Client: The target is a YCII-related domain-containing protein from Actinomycetes, possibly a single domain of it. The site spans helices and neighbouring strands and loops, and the binder is an antibody Fv, numbered sequentially along each chain.

Target: MEFALLVFGQETDWDRMTPQEREERFTANRAYGRAMTEAGVRIVYGARLARPACAEHEERAGEGVREVGGLWIIDVPSEEEALSWARAMPLSDSGRVEVRRCDGPPRDRESARPPA

Starting antibody: VH: QVQLQQSDAELVKPGASVKISCKASGYTDDFRLFHWVKQKPEQGLEWIGYIAPEFDLIKYNEKFKGKATLTADKSSSTAYMQLNSLTSEDSAVYFCKMKSHAYWGQGTTLTVSS VL: DIVMTQSQKFMSTSLGNRVSVTCKASQNIYNYLAWFQQKPGQSPKTLIYSASNRFSGVPDRFTGSGSGTDFTLTINNVQSEDLAEYFCQQNYYSTATFGGGTKLEIK

A model of the two together, with the target as the first chain:
Amino acid sequence: MEFALLVFGQETDWDRMTPQEREERFTANRAYGRAMTEAGVRIVYGARLARPACAEHEERAGEGVREVGGLWIIDVPSEEEALSWARAMPLSDSGRVEVRRCDGPPRDRESARPPA
Amino acid sequence: QVQLQQSDAELVKPGASVKISCKASGYTDDFRLFHWVKQKPEQGLEWIGYIAPEFDLIKYNEKFKGKATLTADKSSSTAYMQLNSLTSEDSAVYFCKMKSHAYWGQGTTLTVSS
Amino acid sequence: DIVMTQSQKFMSTSLGNRVSVTCKASQNIYNYLAWFQQKPGQSPKTLIYSASNRFSGVPDRFTGSGSGTDFTLTINNVQSEDLAEYFCQQNYYSTATFGGGTKLEIK
């Protein structure tokens, strides 16, 4: 089953970090990804997301809309296992993670393909 | 060079408990994730579980819940596996390993005999 | 659990020959497969990871191929030191499972 680990954090914490503190954060995130791989968790995708640049998104964030700053898509046997990894995620003091099962139409691996 | 040194072979009676150690040295990572594997002659290899102390994570194969208890000491980079209520079915060689497929300990032979 | 099947428990060959050890997964594991060599009285040693990548220090006569459910370890130009048992392992899920092993004899 594929789960999204949606990472929420205050960009204020990031903006106040020294270059060394930012590198320590990157190092911690890479170690987290490597630990999942070493444990046998398949990482479908992972990325840090830039701040929204669209005026519509800025307005929503200013109105208290939660801002996603990163995500992992992982393939694990159960929600319990996804929650265990979410709890282990290295987060800043204001950081939070939300676990959501990927609940779209199943990809048909035999017929789900783009043109070459 | 990463090395995994396991504790010595054990000969024990049925019903006893044993604690096997695995000490990691020569690593440069800021975390350790120890896998444990059981090997019986003729029955192949079975994955027992893993422990990642820096992440406060322990995962068991369901077959080994209640039989095995995984602990670790971060300061000494040592993982432990306790096996409880031993029977002859627990006689095997037990390995620790790190980094999925890179480093194996030398193995610890457990013999449960009456 | 994902069942890993090595259908041949024993294989016999001669020095210099080519031998192929097969491994079948009960479901798609993409390329998340490793091959191990275990010589008598020793711990396992990694040969191949991610189905086809040789681990550091492994001779290039060992090659891994396949994806999905069917995987092959090929040993070209078999040497006397290749007397060992060979296991596949899936690491697609955290509950890792192993093939039953294939013992290679060299005559």

Consultant: The structures and binding effects here are computed estimates, and only experiments could confirm them. Each mutant is built on, and compared with, the best design so far, the incumbent.

Client: Heavy Leu33, in CDR-H1, lies against target Ala35, Glu38 and Ala39. What does p.Leu33Val do?

Consultant: The modelled interaction gets stronger, and this mutant becomes the incumbent. Valine gives up Ala35 but keeps the other two. Heavy Tyr50 gains a hydrogen bond to target Trp85, and the heavy Lys99 backbone gains one to Glu38. The shorter side chain may let its neighbours settle closer.

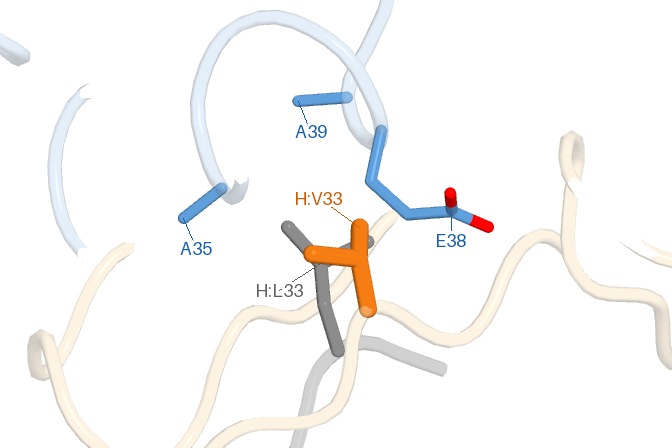
Heavy p.Leu33Val, with the old side chain gray, the new one orange, and target Ala35, Glu38 and Ala39 blue. Each close-up shows one of several predicted models, with close polar atoms joined by dashes; a bond that most other predictions lack is treated as absent in the text.

Client: In the same loop, heavy Phe31 covers target Ala31, Arg34 and Ala35. What about p.Phe31Asp?

Consultant: It is level by the score, so the incumbent stays. Aspartate keeps those contacts and forms a salt bridge with Arg34, but heavy Asp29 loses its own bridge to that arginine. One ion pair seems simply to replace another.

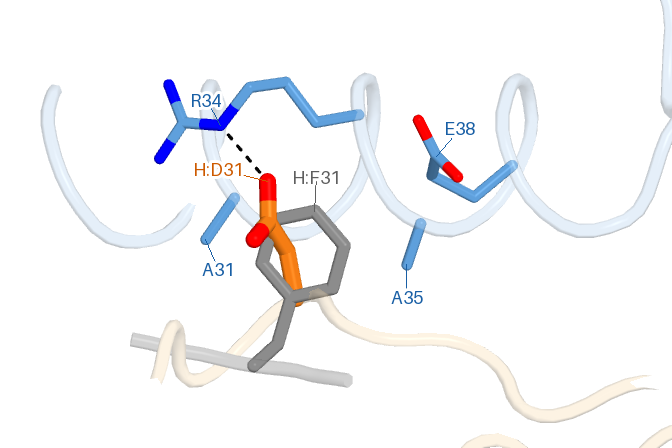
Heavy p.Phe31Asp beside target Ala31, Arg34, Ala35 and Glu38.

Client: Heavy Lys99, in CDR-H3, meets target Glu38 and Gly40, with that backbone bond to Glu38. And p.Lys99Gly?

Consultant: This is expected to be a much weaker binder. Glycine only grazes Glu38, and the hydrogen bond and Gly40 contact disappear. The long lysine side chain probably both fills space and steadies the loop.

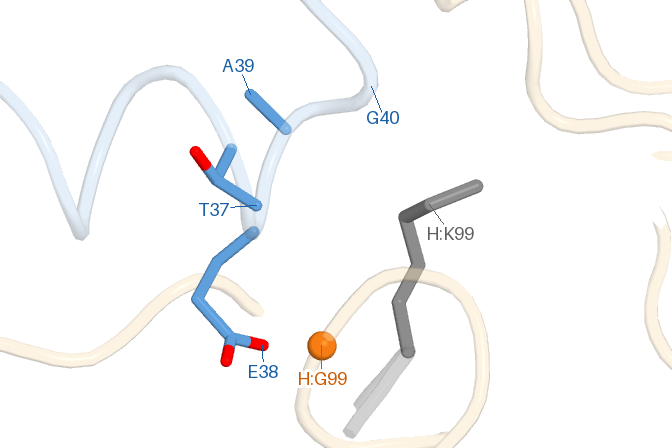
Heavy p.Lys99Gly near target Thr37, Glu38, Ala39 and Gly40.

Client: Light Tyr30, in CDR-L1, rests against target Arg109 and hydrogen-bonds to it. How does p.Tyr30Phe fare?

Consultant: The modelled interaction is essentially unchanged, and tyrosine stays. Phenylalanine keeps the contact without the hydrogen bond, suggesting that the hydroxyl adds little.

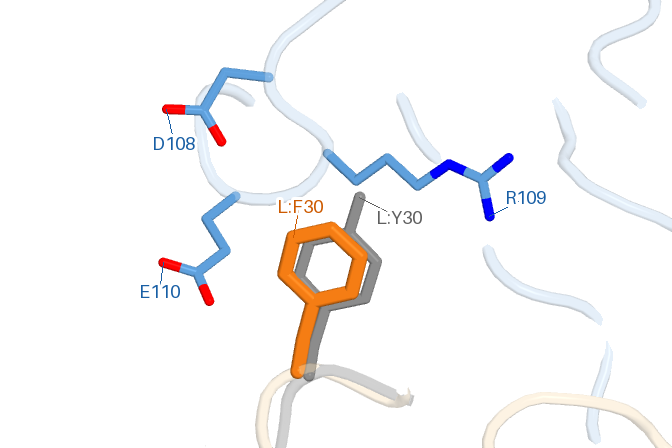
Light p.Tyr30Phe with target Asp108, Arg109 and Glu110.

Client: Heavy Ser100 bonds to target Glu38 through backbone and side chain. Light Ser94, in CDR-L3, bonds to target Glu81 and the Gly40 backbone. What if heavy p.Ser100Arg accompanies light p.Ser94Asp?

Consultant: The pair is inferior by the score. Arginine trades the serine's hydrogen bonds for a salt bridge with Glu38, but approaches positively charged target Arg34. Aspartate keeps Gy40's backbone bond while placing a negative charge beside Glu81. Either repulsion could be responsible.

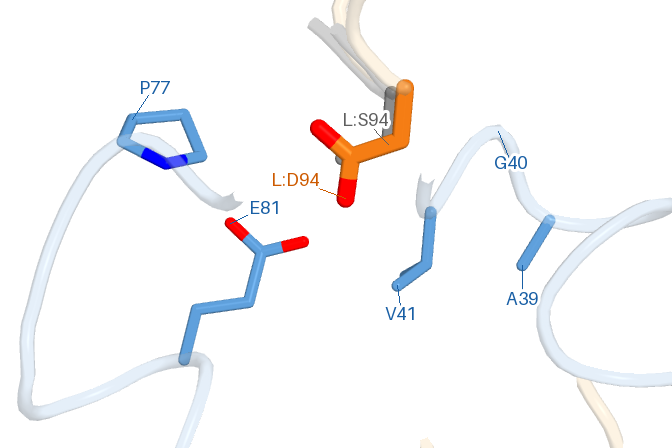
Light p.Ser94Asp among target Ala39, Gly40, Val41, Pro77 and Glu81.

Client: Light Tyr32 leans on target Arg42. What happens with p.Tyr32Met?

Consultant: Predicted binding is about the same, so the incumbent holds. Methionine also reaches Arg42, and light Tyr30 picks up target Glu110. A flexible nonpolar chain apparently serves as well as a ring here.

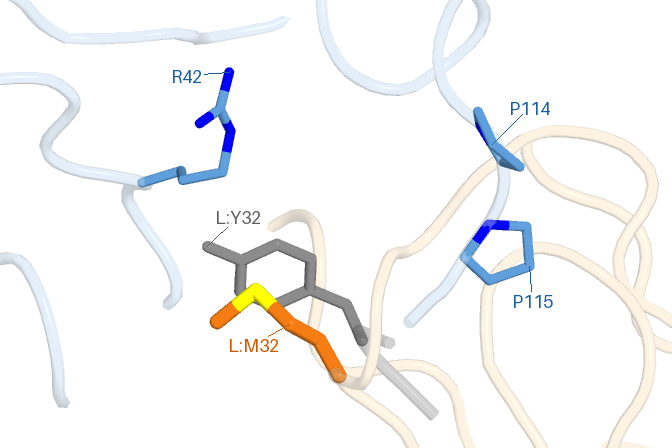
Light p.Tyr32Met near target Arg42, Pro114 and Pro115.

Client: Back at heavy Phe31, over target Ala31, Arg34 and Ala35, what does p.Phe31Tyr give?

Consultant: A weaker binder is expected. Tyrosine touches the same residues and gains no hydrogen bond, while heavy Lys99 loses target Gly40. The contacts don't really explain why a hydroxyl costs more than a change to aspartate.

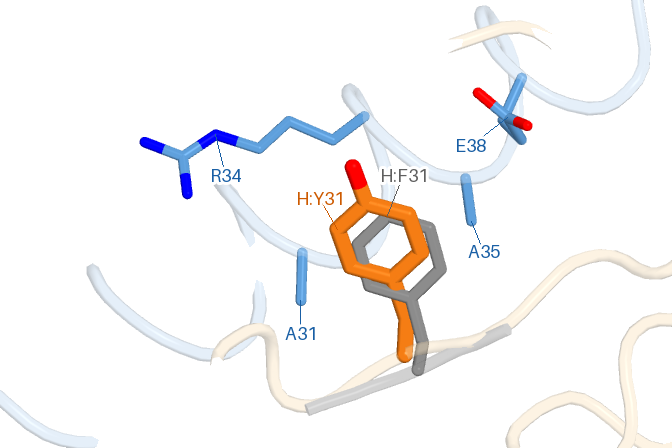
Heavy p.Phe31Tyr beside target Ala31, Arg34, Ala35 and Glu38.

Client: Heavy Val33 sits on target Glu38 and Ala39. What about p.Val33Ala?

Consultant: The modelled interaction gets much weaker. Alanine still reaches both, but other heavy residues let go: Phe31 loses Arg34, Lys99 loses Gly40, and Ser100 loses its backbone bond to Glu38. Valine's two methyl groups probably brace the surrounding interface.

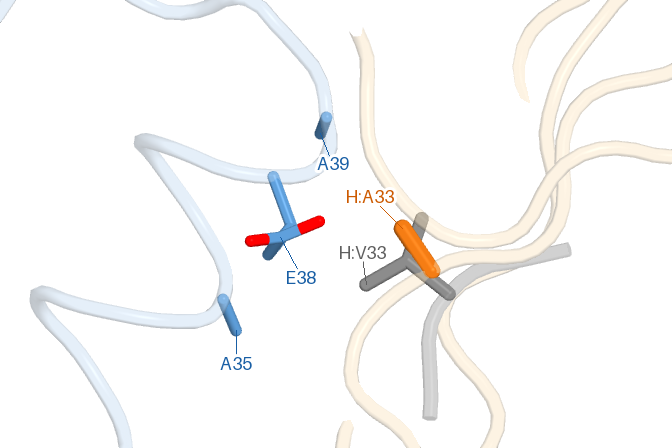
Heavy p.Val33Ala with target Ala35, Glu38 and Ala39.

Client: And heavy p.Val33Ile, at that same contact with Glu38 and Ala39?

Consultant: By the score, it is inferior. Isoleucine adds target Ala35, but heavy Ser100 loses a hydrogen bond to Glu38. The space seems sized for valine, with alanine too small and both leucine and isoleucine too large.

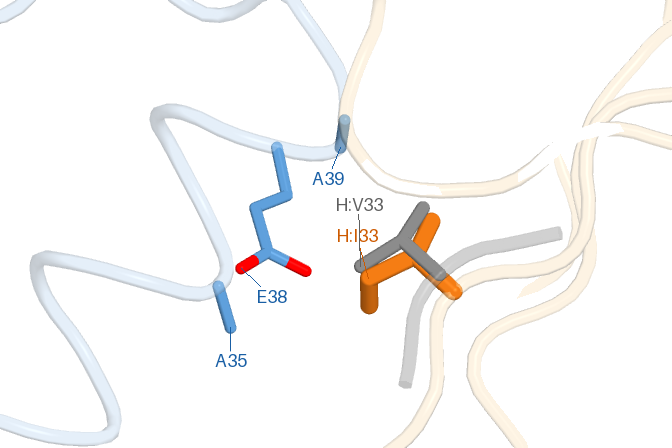
Heavy p.Val33Ile with target Ala35, Glu38 and Ala39.

Client: Heavy His35 touches target Ala39 and bonds to the Glu38 backbone. Light Ser50, in CDR-L2, has no lasting target contact. How do heavy p.His35Lys and light p.Ser50Trp do together?

Consultant: They are expected to make a weaker binder. Lysine preserves the histidine's contacts, and tryptophan finds no steady partner on the target. Heavy Lys99 loses Gly40, and heavy Ser100 swaps a bond to the Glu38 side chain for one to its backbone. CDR-H3 may be disturbed, though by which mutation is unclear.

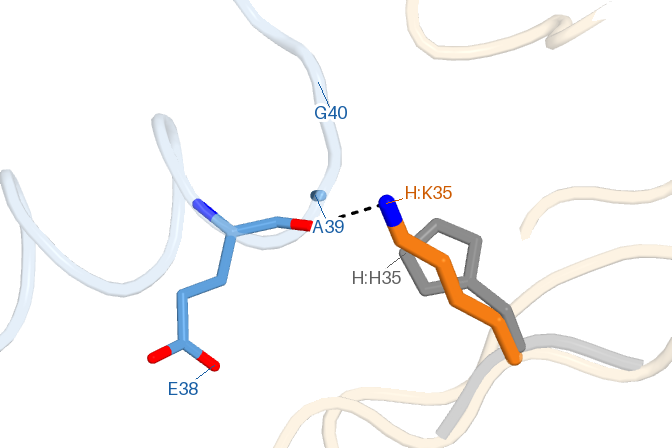
Heavy p.His35Lys near target Glu38, Ala39 and Gly40.

Client: Heavy Phe55, in CDR-H2, contacts target Tyr32 and Ala35, while light Asn91, in CDR-L3, has no consistent contact. What of heavy p.Phe55Tyr with light p.Asn91Gly?

Consultant: The modelled interaction gets stronger, and both mutations enter the incumbent. Tyrosine keeps the ring contacts, adds target Ala88, and hydrogen-bonds to the backbone of target Ala31 and Tyr32. Glycine just brushes target Gly40. The hydroxyl is a plausible contributor, but glycine could also help by relaxing its loop, so the credit can't be divided.

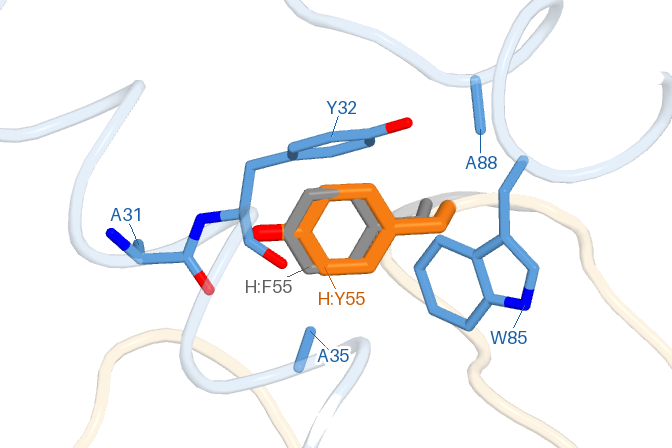
Heavy p.Phe55Tyr among target Ala31, Tyr32, Ala35, Trp85 and Ala88.

Client: Nearby, heavy Leu57 lies against target Ser84 and Trp85. What does p.Leu57Asn do?

Consultant: This mutant is inferior by the score. Asparagine keeps Trp85 and bonds to both the side chain and backbone of Ser84. Those bonds may not repay the cost of stripping water from an amide beside a tryptophan.

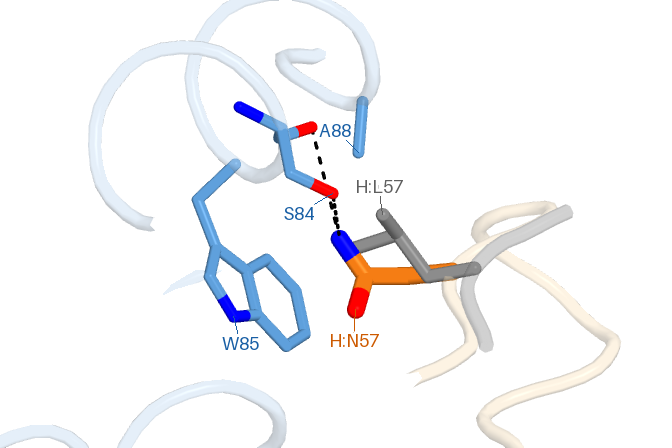
Heavy p.Leu57Asn facing target Ser84, Trp85 and Ala88.

Client: And heavy p.Leu57Val, against the same Ser84 and Trp85?

Consultant: It is expected to be a stronger binder and becomes the incumbent. Valine keeps both contacts. Heavy Ala52 now reaches Trp85, heavy Val33 reaches Ala35, and heavy Tyr50 bonds to target Glu81. A compact nonpolar side chain probably lets CDR-H2 sit more snugly.

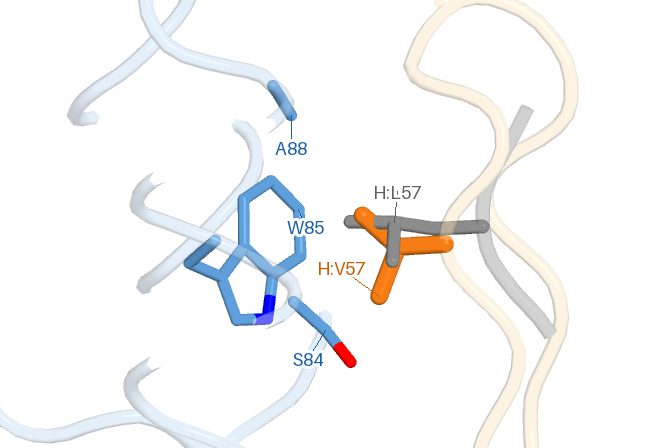
Heavy p.Leu57Val facing target Ser84, Trp85 and Ala88.

Client: Light Tyr93, in CDR-L3, lies on target Val76 and Pro77, and heavy Phe31 still covers Ala31, Arg34 and Ala35. What about light p.Tyr93Arg with heavy p.Phe31Asp?

Consultant: Here the modelled interaction gets weaker. Arginine forms a salt bridge with target Asp75 but leaves Val76 and Pro77, and aspartate now has no steady contact. Since p.Phe31Asp alone is neutral, losing the tyrosine ring is a suspect, though that comparison involves an earlier incumbent.

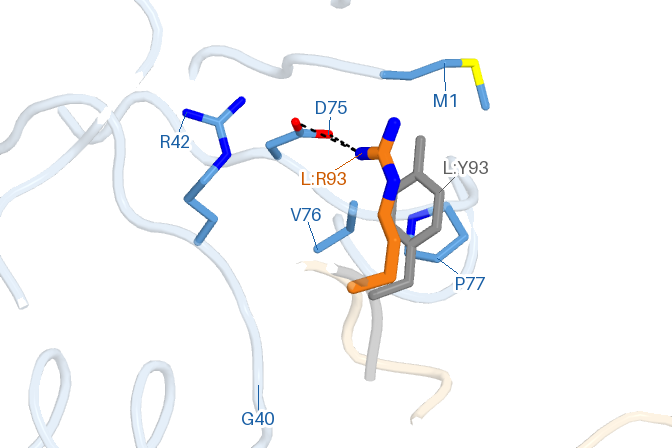
Light p.Tyr93Arg near target Arg42, Asp75, Val76 and Pro77.

Client: Heavy Tyr55 bonds to the backbone of target Ala31 and Tyr32, and touches Tyr32, Ala35, Trp85 and Ala88. How does p.Tyr55His compare?

Consultant: It comes out inferior by the score. Histidine loses both hydrogen bonds and Ala88, probably because it is too short. This supports tyrosine here, without showing how much it gains over phenylalanine.

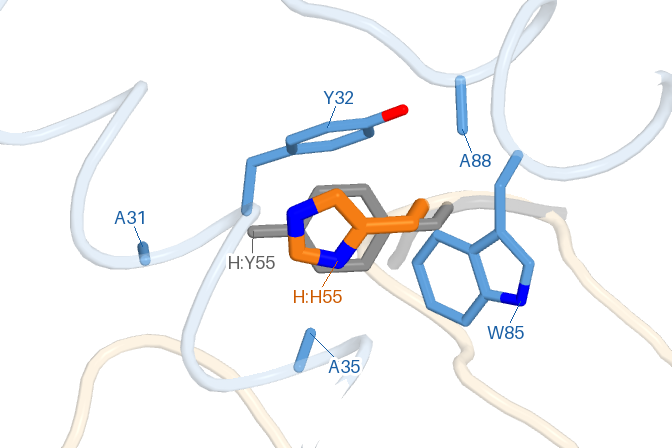
Heavy p.Tyr55His among target Ala31, Tyr32, Ala35, Trp85 and Ala88.

Client: Heavy Lys99 still meets target Glu38 and Gly40 and makes its backbone bond to Glu38. What about p.Lys99Asp?

Consultant: The expectation is a weaker binder. Aspartate hardly reaches Glu38, losing both the bond and Gly40. As with glycine, lost length is a likely cause, and a negative charge is an unpromising neighbour for glutamate.

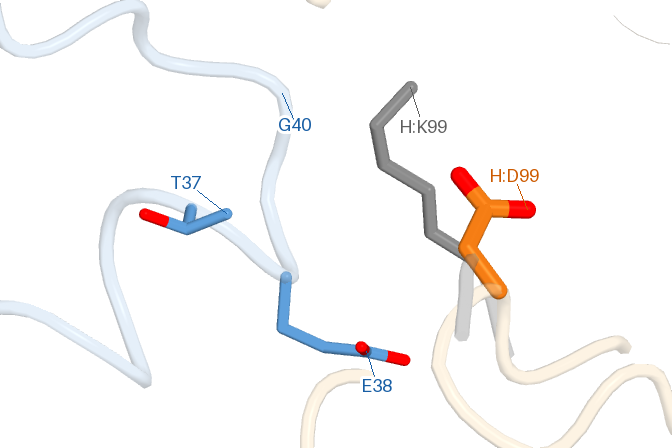
Heavy p.Lys99Asp near target Thr37, Glu38 and Gly40.

Client: Which design is best overall?

Consultant: The one carrying heavy p.Leu33Val, p.Phe55Tyr and p.Leu57Val with light p.Asn91Gly. It is far superior to the start by the score, and its interface is predicted with confidence.

Its sequence: VH: QVQLQQSDAELVKPGASVKISCKASGYTDDFRVFHWVKQKPEQGLEWIGYIAPEYDVIKYNEKFKGKATLTADKSSSTAYMQLNSLTSEDSAVYFCKMKSHAYWGQGTTLTVSS VL: DIVMTQSQKFMSTSLGNRVSVTCKASQNIYNYLAWFQQKPGQSPKTLIYSASNRFSGVPDRFTGSGSGTDFTLTINNVQSEDLAEYFCQQGYYSTATFGGGTKLEIK

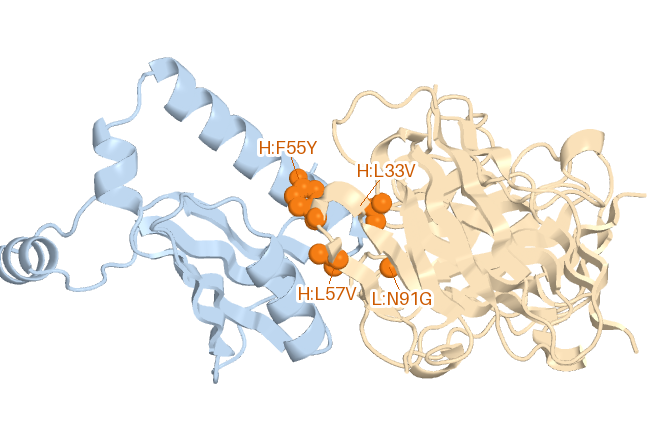
The whole final complex, with the target pale blue, the binder pale orange and the side chains that differ from the start as orange spheres.

Client: So what does this target want from a binder?

Consultant: The predictions favor a close fit to two helical stretches, target Ala31 to Ala39 and Glu81 to Ala88. Around Glu38 and Ala39, they favor valine at heavy 33, the long heavy Lys99, and hydrogen bonds from heavy His35 and Ser100. Around Trp85, they favor a compact nonpolar valine at heavy 57, beside hydrogen-bonding heavy Tyr50. Heavy Tyr55 bridges both stretches, and is favored together with light Gly91.

On the light chain, the predictions support keeping Tyr93 on Val76 and Pro77, and Ser94 beside Glu81, although both are changed only in paired mutations. Light 30 tolerates phenylalanine and light 32 methionine. Heavy 31 tolerates aspartate as a lone change, but tyrosine is disfavored.

They argue against shortening heavy Lys99, going larger or smaller than valine at heavy 33, putting histidine at heavy 55 or asparagine at heavy 57, and probably against placing like charges beside Arg34 or Glu81. No mutant that introduces a salt bridge at the changed position improves the prediction, so fit appears to matter more here than added charge.